Client: The target is an Abi family protein from Klebsiella pneumoniae: MSDLIPYQKPYQSSSDLCQKLQRDGLTIADVDNARKVLERCSYYRFKAYLIPFRDEATRRYYPEATFDKAHELYLFDQELRLLVLN

The starting nanobody, numbered sequentially along its chain, is: QVQLQESGGGLVQAGGSLRLSCAASGSTKSIFQMGWYRQAPGKEREFVAGIILNIFTRYADSVKGRFTISRDNAKNTVYLQMNSLKPEDTAVYYCAVRLRGNRGSGFEPAGGMSYWGQGTQVTVSS

Here is the predicted structure of the unmutated complex.
Amino acid sequence: MSDLIPYQKPYQSSSDLCQKLQRDGLTIADVDNARKVLERCSYYRFKAYLIPFRDEATRRYYPEATFDKAHELYLFDQELRLLVLN
Amino acid sequence: QVQLQESGGGLVQAGGSLRLSCAASGSTKSIFQMGWYRQAPGKEREFVAGIILNIFTRYADSVKGRFTISRDNAKNTVYLQMNSLKPEDTAVYYCAVRLRGNRGSGFEPAGGMSYWGQGTQVTVSS
């Protein structure tokens, strides 16, 4: 396998994760793309960028929250990390 | 370290408008979220509006449709346009920022914010 041992749960397919996010209120316009993003980014790492979009009191995503906005934040933060570290 | 300087507060009649500004200086490249909170006498500080980059905004229900948050990333400045002001909007308004990597609560809780301004008084007379 890889040098890193990925965390594995019985429930952790990218399709199952997208369904869970939608059940929690997140808008996902293109589920196939969202699955590919979660496969490439690891849900563990991507989850940090979902936190701002969720109402802590209800544990549901705000009505305005979308997967695409969270992905945009992830990409922006990765780009900025490279600029700061360099 | 980030320093925040609010401006634009003052006294205004009900139905009027004000525009608050908050300029950030210092280590501003690490700023992720900027927002406005307010605190009226005898009340806890409450969320008013917040913006992440130019991607995501939210407003407290009490100000939706009347207040607009915007951000000028080149100037590291956030604005709050406040229209149709009511006496209930009277408070000290605070600018706040959340840095990247700040593990926090969600978007709205004040405890997730990293740095705060000094506050600017807004008074709405009837």

Consultant: All structures and binding outcomes here are computed predictions, with nothing measured in an experiment.

Client: Briefly: the binder's arginine 100 to tyrosine, in CDR3, and binding?

Consultant: No predicted effect. Arg100 forms a salt bridge with the target's Asp77 and rests against its Leu80, whereas tyrosine only grazes those residues and Phe76. The salt bridge therefore seems dispensable. The starting design remains the parent, our best so far.

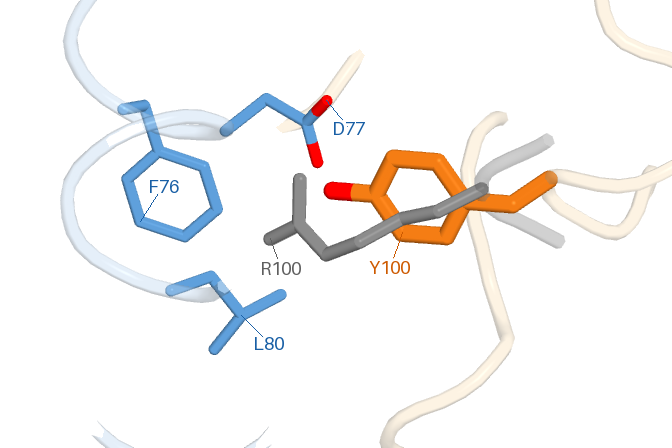
Arginine 100 to tyrosine near target Phe76, Asp77 and Leu80, with the old side chain gray, the new orange and the target's residues blue. Throughout, dashed lines are the polar contacts of just the one model drawn; the text goes by what most predictions agree on, which may be fewer bonds.

Client: In what direction, if any, would phenylalanine 56 to serine in CDR2, with glycine 104 to aspartate in CDR3, move binding?

Consultant: Downward, by prediction, with no reliable placement on the target. Phe56 lies against the target's Phe53, Tyr62 and Glu64, while Gly104 just brushes its Ile51. Losing the aromatic ring is a plausible cause, though the aspartate could contribute.

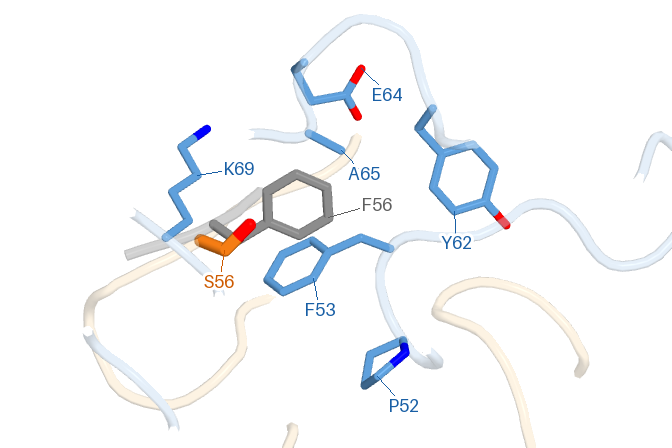
Phenylalanine 56 to serine, with target Phe53, Tyr62 and Glu64.

Client: Compared with the parent, does isoleucine 52 to threonine, in CDR2, improve binding?

Consultant: No, predicted binding declines, and the binder's position becomes uncertain. Ile52 sits against the target's Pro52. Threonine is also branched, but smaller and polar, so this spot probably needs a fuller hydrophobic side chain.

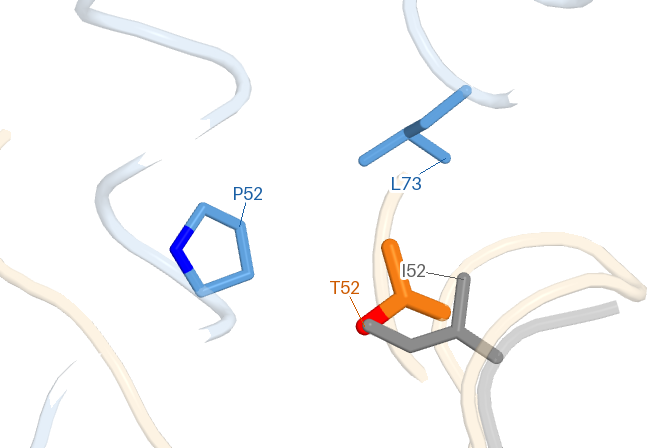
Isoleucine 52 to threonine, with target Pro52 and Leu73.

Client: Would you expect leucine 53 to isoleucine, next door, to help the binder engage?

Consultant: No, predicted engagement seems unaffected. Both side chains lean on the target's Phe76, which apparently accepts either hydrophobic shape. Leucine stays.

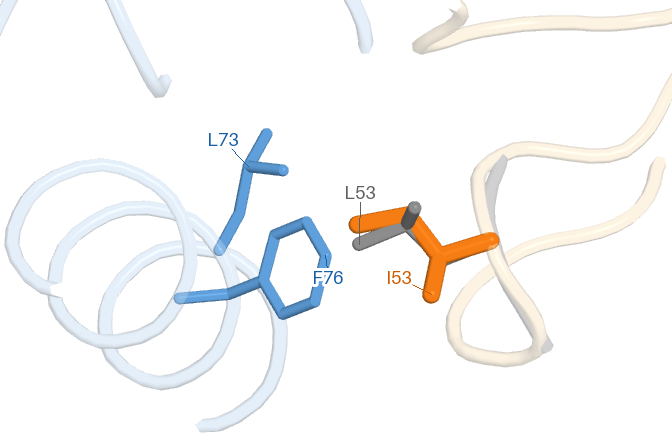
Leucine 53 to isoleucine, with target Leu73 and Phe76.

Client: Would phenylalanine 32 to alanine in CDR1, with glycine 106 to leucine in CDR3, strengthen the grip?

Consultant: No, modelled binding stays roughly where it is. Phe32 contacts the target's Pro52 and Leu73; in a shifted pose, Ala32 meets its Phe76 instead. Position 106 trades a faint touch on target Glu56 for one on Pro52. The binder's Ile52 gains target Phe53, but its Arg58 loses a salt bridge to Glu64 and its Glu108 leaves Tyr62. These changes may cancel, and neither substitution is kept.

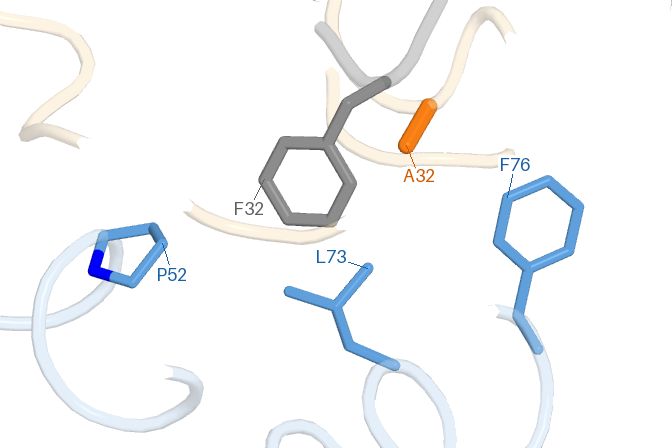
Phenylalanine 32 to alanine, with target Pro52, Leu73 and Phe76.

Client: Were the binder to carry isoleucine 55 to proline, in CDR2, how would it fare?

Consultant: Likely worse than the parent, with no convincing complex predicted. Ile55 nestles against Lys69, Glu72 and Leu73 on a target helix. Proline has less reach and constrains the backbone, and either could spoil that fit.

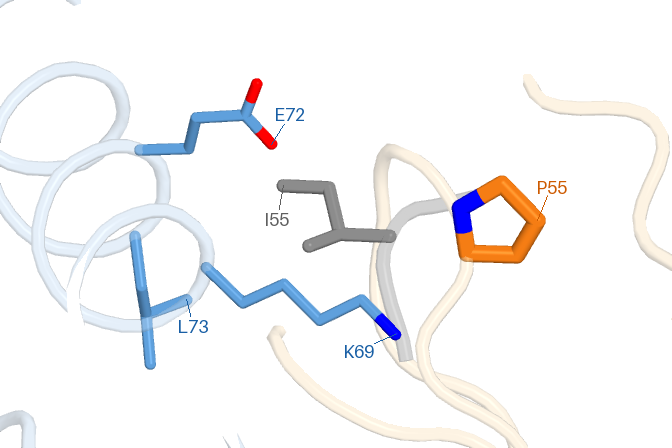
Isoleucine 55 to proline, with target Lys69, Glu72 and Leu73.

Client: Briefly: isoleucine 55 to leucine plus phenylalanine 56 to leucine, and binding?

Consultant: The pair is predicted to impair it, leaving the pose unresolved. Both positions stay hydrophobic, so shape seems to matter: the branching of Ile55 against the target helix, the flat ring of Phe56 against target Phe53 and Tyr62, or both.

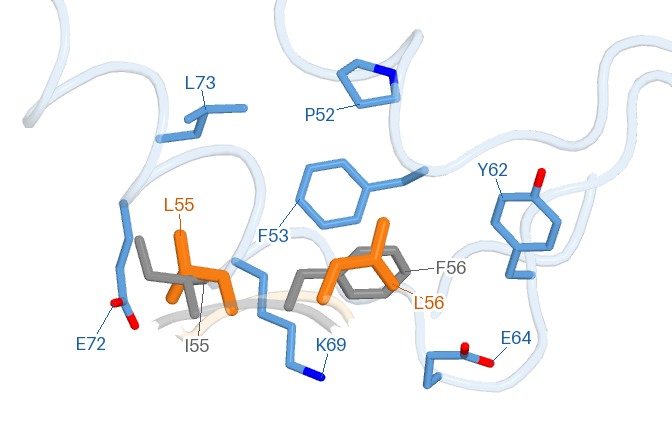
Isoleucine 55 and phenylalanine 56 to leucines, with target Phe53, Tyr62, Lys69, Glu72 and Leu73.

Client: Which way, if at all, would phenylalanine 107 to isoleucine and glutamate 108 to glutamine, in CDR3, move binding?

Consultant: Downward in the prediction, without a trustworthy pose. Both original residues rest on the target's Tyr62. One substitution removes a ring and the other a charge, and this step cannot separate their effects.

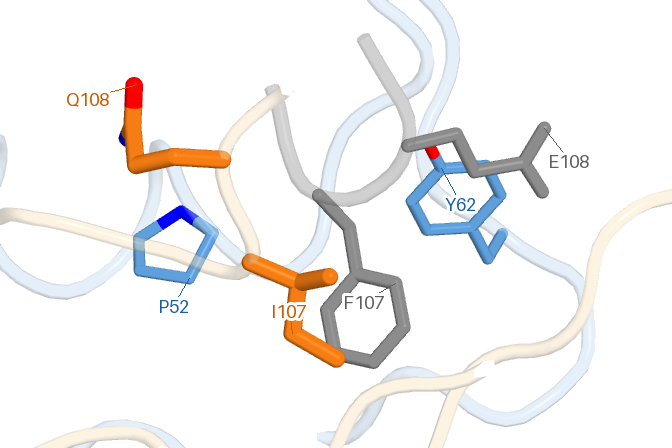
Phenylalanine 107 to isoleucine and glutamate 108 to glutamine, with target Pro52 and Tyr62.

Client: Against the parent, does arginine 58 to histidine in CDR2, with phenylalanine 107 to isoleucine, improve binding?

Consultant: Yes, predicted binding improves, and this becomes the parent. His58 keeps arginine's contact with the target's Tyr62 and replaces the salt bridge to its Glu64 with a hydrogen bond. Ile107 also holds Tyr62, while the binder's Glu108 loosens from it. These contacts do not explain the gain. Since Ile107 is tolerated here, suspicion for the previous decline shifts toward Gln108.

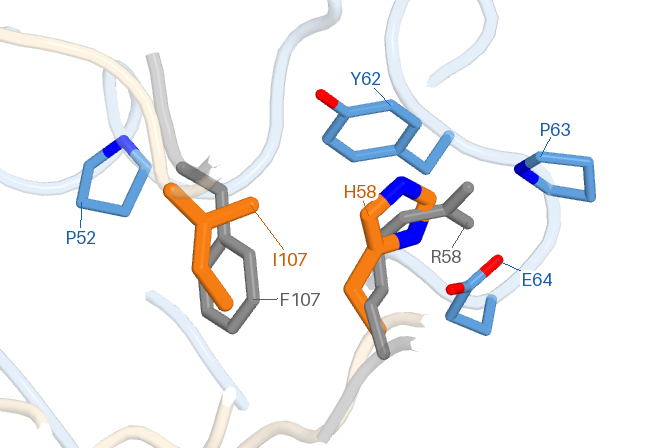
Arginine 58 to histidine and phenylalanine 107 to isoleucine, with target Tyr62 and Glu64.

Client: Should serine 105 to arginine, in CDR3, help engagement?

Consultant: No, it seems unaffected in the prediction. Ser105 skims the target's Ile51, Pro52 and Glu56, and arginine makes a salt bridge with that glutamate. The pairing may only repay the cost of shedding water and fixing a flexible side chain. Serine stays.

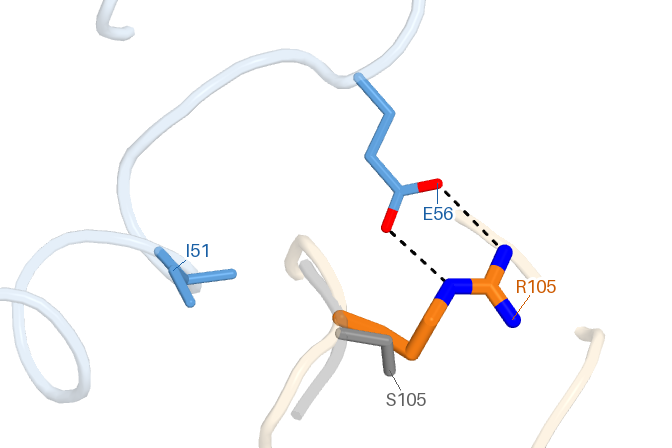
Serine 105 to arginine, with target Ile51 and Glu56.

Client: Would isoleucine 55 to aspartate, with arginine 103 to isoleucine in CDR3, tighten the grip?

Consultant: No, the predicted grip is far weaker. Asp55 exchanges isoleucine's packing on the target helix for a salt bridge to Lys69. Ile103 touches the target's Ala48 and Tyr49, but lacks arginine's hydrogen bond to Tyr49 and salt bridge to Asp77.

The pose shifts too. The binder's Phe32, Ile52 and Leu53 pick up target Phe76, Phe53 and Glu72 respectively, but Ile52 leaves Leu73, and hydrogen bonds to target Glu64 and Glu56 disappear. Either substitution could be responsible.

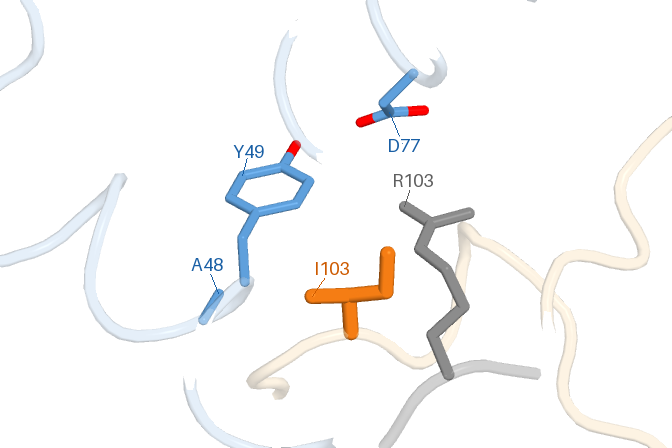
Arginine 103 to isoleucine, with target Ala48, Tyr49 and Asp77.

Client: How would the binder fare with glycine 106 to tryptophan and glutamate 108 to phenylalanine?

Consultant: Likely far worse than the parent, with no dependable pose predicted. The backbone of Gly106 hydrogen-bonds to the target's Glu56, while Glu108 lightly touches its Tyr62. Two bulky rings may crowd or reshape the loop. Leucine at 106 was tolerated in an earlier pair, so glycine itself may not be essential.

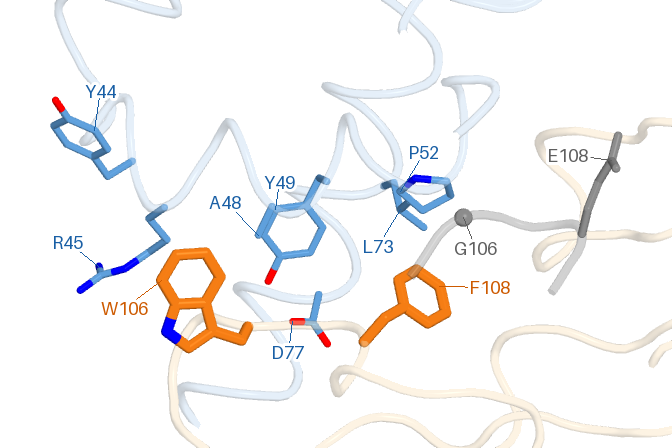
Glycine 106 to tryptophan and glutamate 108 to phenylalanine, laid onto the parent's pose, with target Tyr49, Pro52 and Leu73.

Client: Briefly: phenylalanine 56 to leucine plus glycine 104 to arginine, and binding?

Consultant: They impair predicted binding severely, and no clear pose emerges. In this parent, Phe56 spans the target's Phe53, Tyr62, Glu64 and Ala65, while Gly104 merely grazes its Ile51. Every variant lacking the ring has declined, which suggests it matters, though each carries a second substitution.

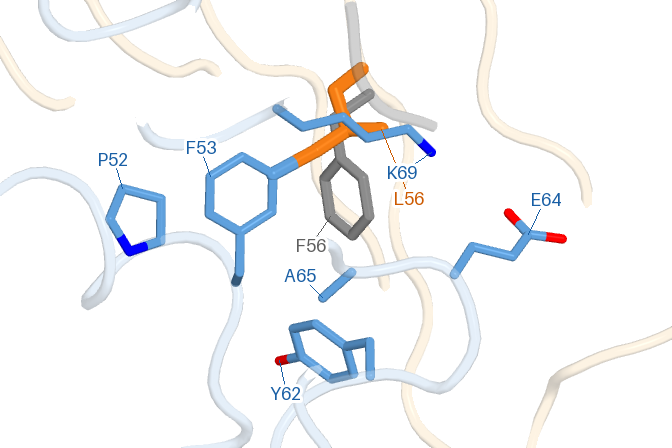
Phenylalanine 56 to leucine, with target Phe53, Tyr62, Glu64 and Ala65.

Client: In what direction, if any, would arginine 100 to phenylalanine and proline 109 to serine, in CDR3, move binding?

Consultant: Upward, by prediction, and both enter the parent. Arg100 here lies on the target's Phe76 and Leu80; phenylalanine keeps those and adds Tyr49, Leu73 and Asp77. Ser109 has a lighter touch than proline on target Glu56. The binder's Ile52 moves from target Pro52 to Phe53, its Ile55 leaves Leu73, and its His58 loses the hydrogen bond to Glu64. A ring filling a largely hydrophobic patch is the tempting explanation, but the serine may share the credit.

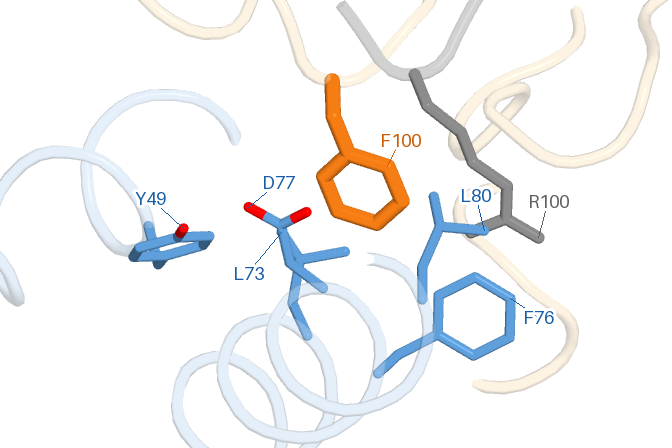
Arginine 100 to phenylalanine, with target Tyr49, Leu73, Phe76, Asp77 and Leu80.

Client: Compared with that parent, does returning histidine 58 to arginine improve binding?

Consultant: Yes, computed binding improves, and arginine is carried forward. Either residue rests on the target's Tyr62, and no salt bridge returns. The benefit may be indirect: the binder's Ile52 regains target Pro52 and its Glu108 regains Tyr62. Its Arg103 also gives up target Tyr49 and escapes the like charge of target Arg81. This hints that Ile107 drove the earlier gain alongside histidine, although the background differs.

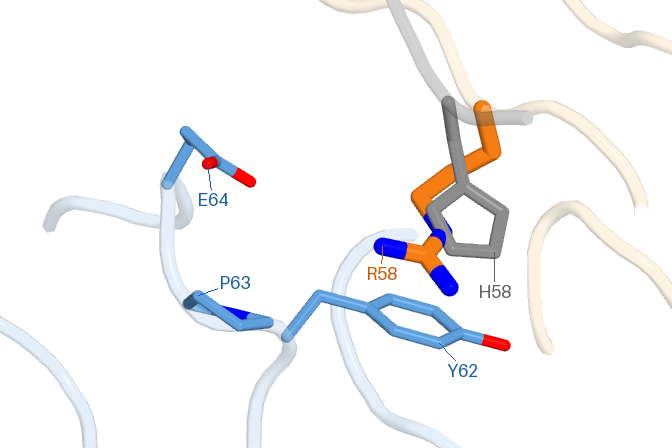
Histidine 58 to arginine, with target Tyr62, Pro63 and Glu64.

Client: Would you expect isoleucine 52 to valine, with phenylalanine 100 to tyrosine, to help engagement?

Consultant: No, the prediction is that they hinder it greatly. Val52 keeps the target's Leu73 but loses its Pro52 and Phe53. Tyr100 retains only Leu80 from phenylalanine's broad patch. The binder's Ile55 regains target Leu73, while its Phe56 loses Ala65. Valine may be too short and the hydroxyl awkward to bury, but their effects are not separated.

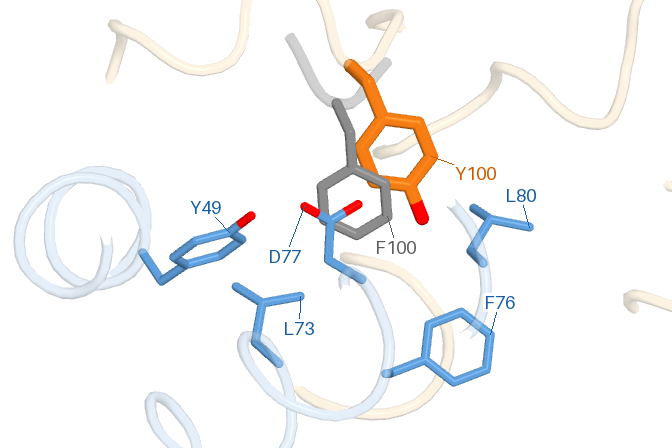
Phenylalanine 100 to tyrosine, with target Tyr49, Leu73, Phe76, Asp77 and Leu80.

Client: Which design comes out best overall?

Consultant: The parent with Arg58 restored, which differs from the start by arginine 100 to phenylalanine, phenylalanine 107 to isoleucine and proline 109 to serine. It is predicted to bind far better, with a confidently modelled interface: QVQLQESGGGLVQAGGSLRLSCAASGSTKSIFQMGWYRQAPGKEREFVAGIILNIFTRYADSVKGRFTISRDNAKNTVYLQMNSLKPEDTAVYYCAVRLFGNRGSGIESAGGMSYWGQGTQVTVSS

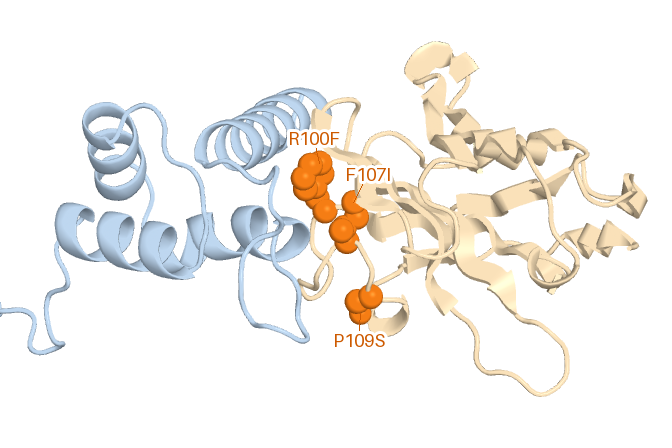
The whole final complex, with the target pale blue, the binder pale orange and side chains that differ from the start as orange spheres.

Client: What does this target want from a binder?

Consultant: The predictions favor well-fitted hydrophobic side chains. In CDR2, that means Ile52 against the target's Pro52, Phe53 and Leu73, leucine or isoleucine at 53 against its Phe76, Ile55 along its Lys69 and Glu72, and an aromatic Phe56 by its Phe53 and Tyr62. The binder's Phe32 also covers target Pro52 and Leu73, but seems more replaceable.

In CDR3, they favor Phe100, which arrived with Ser109, on the target patch running from Tyr49 to Phe76 and Leu80. The binder's Arg58, Ile107 and Glu108 gather around target Tyr62, while backbone hydrogen bonds link its Gly106 to target Glu56 and its Ile107 to target Pro52.

The clearest things to avoid are threonine at binder position 52 and proline at 55. Paired substitutions also caution against shrinking 52, replacing Ile55, Phe56 or Glu108, charging 104, stripping the charge from 103, and putting tryptophan at 106 or tyrosine in place of Phe100. New salt bridges bring no predicted gain in these steps, so close nonpolar packing looks the better priority.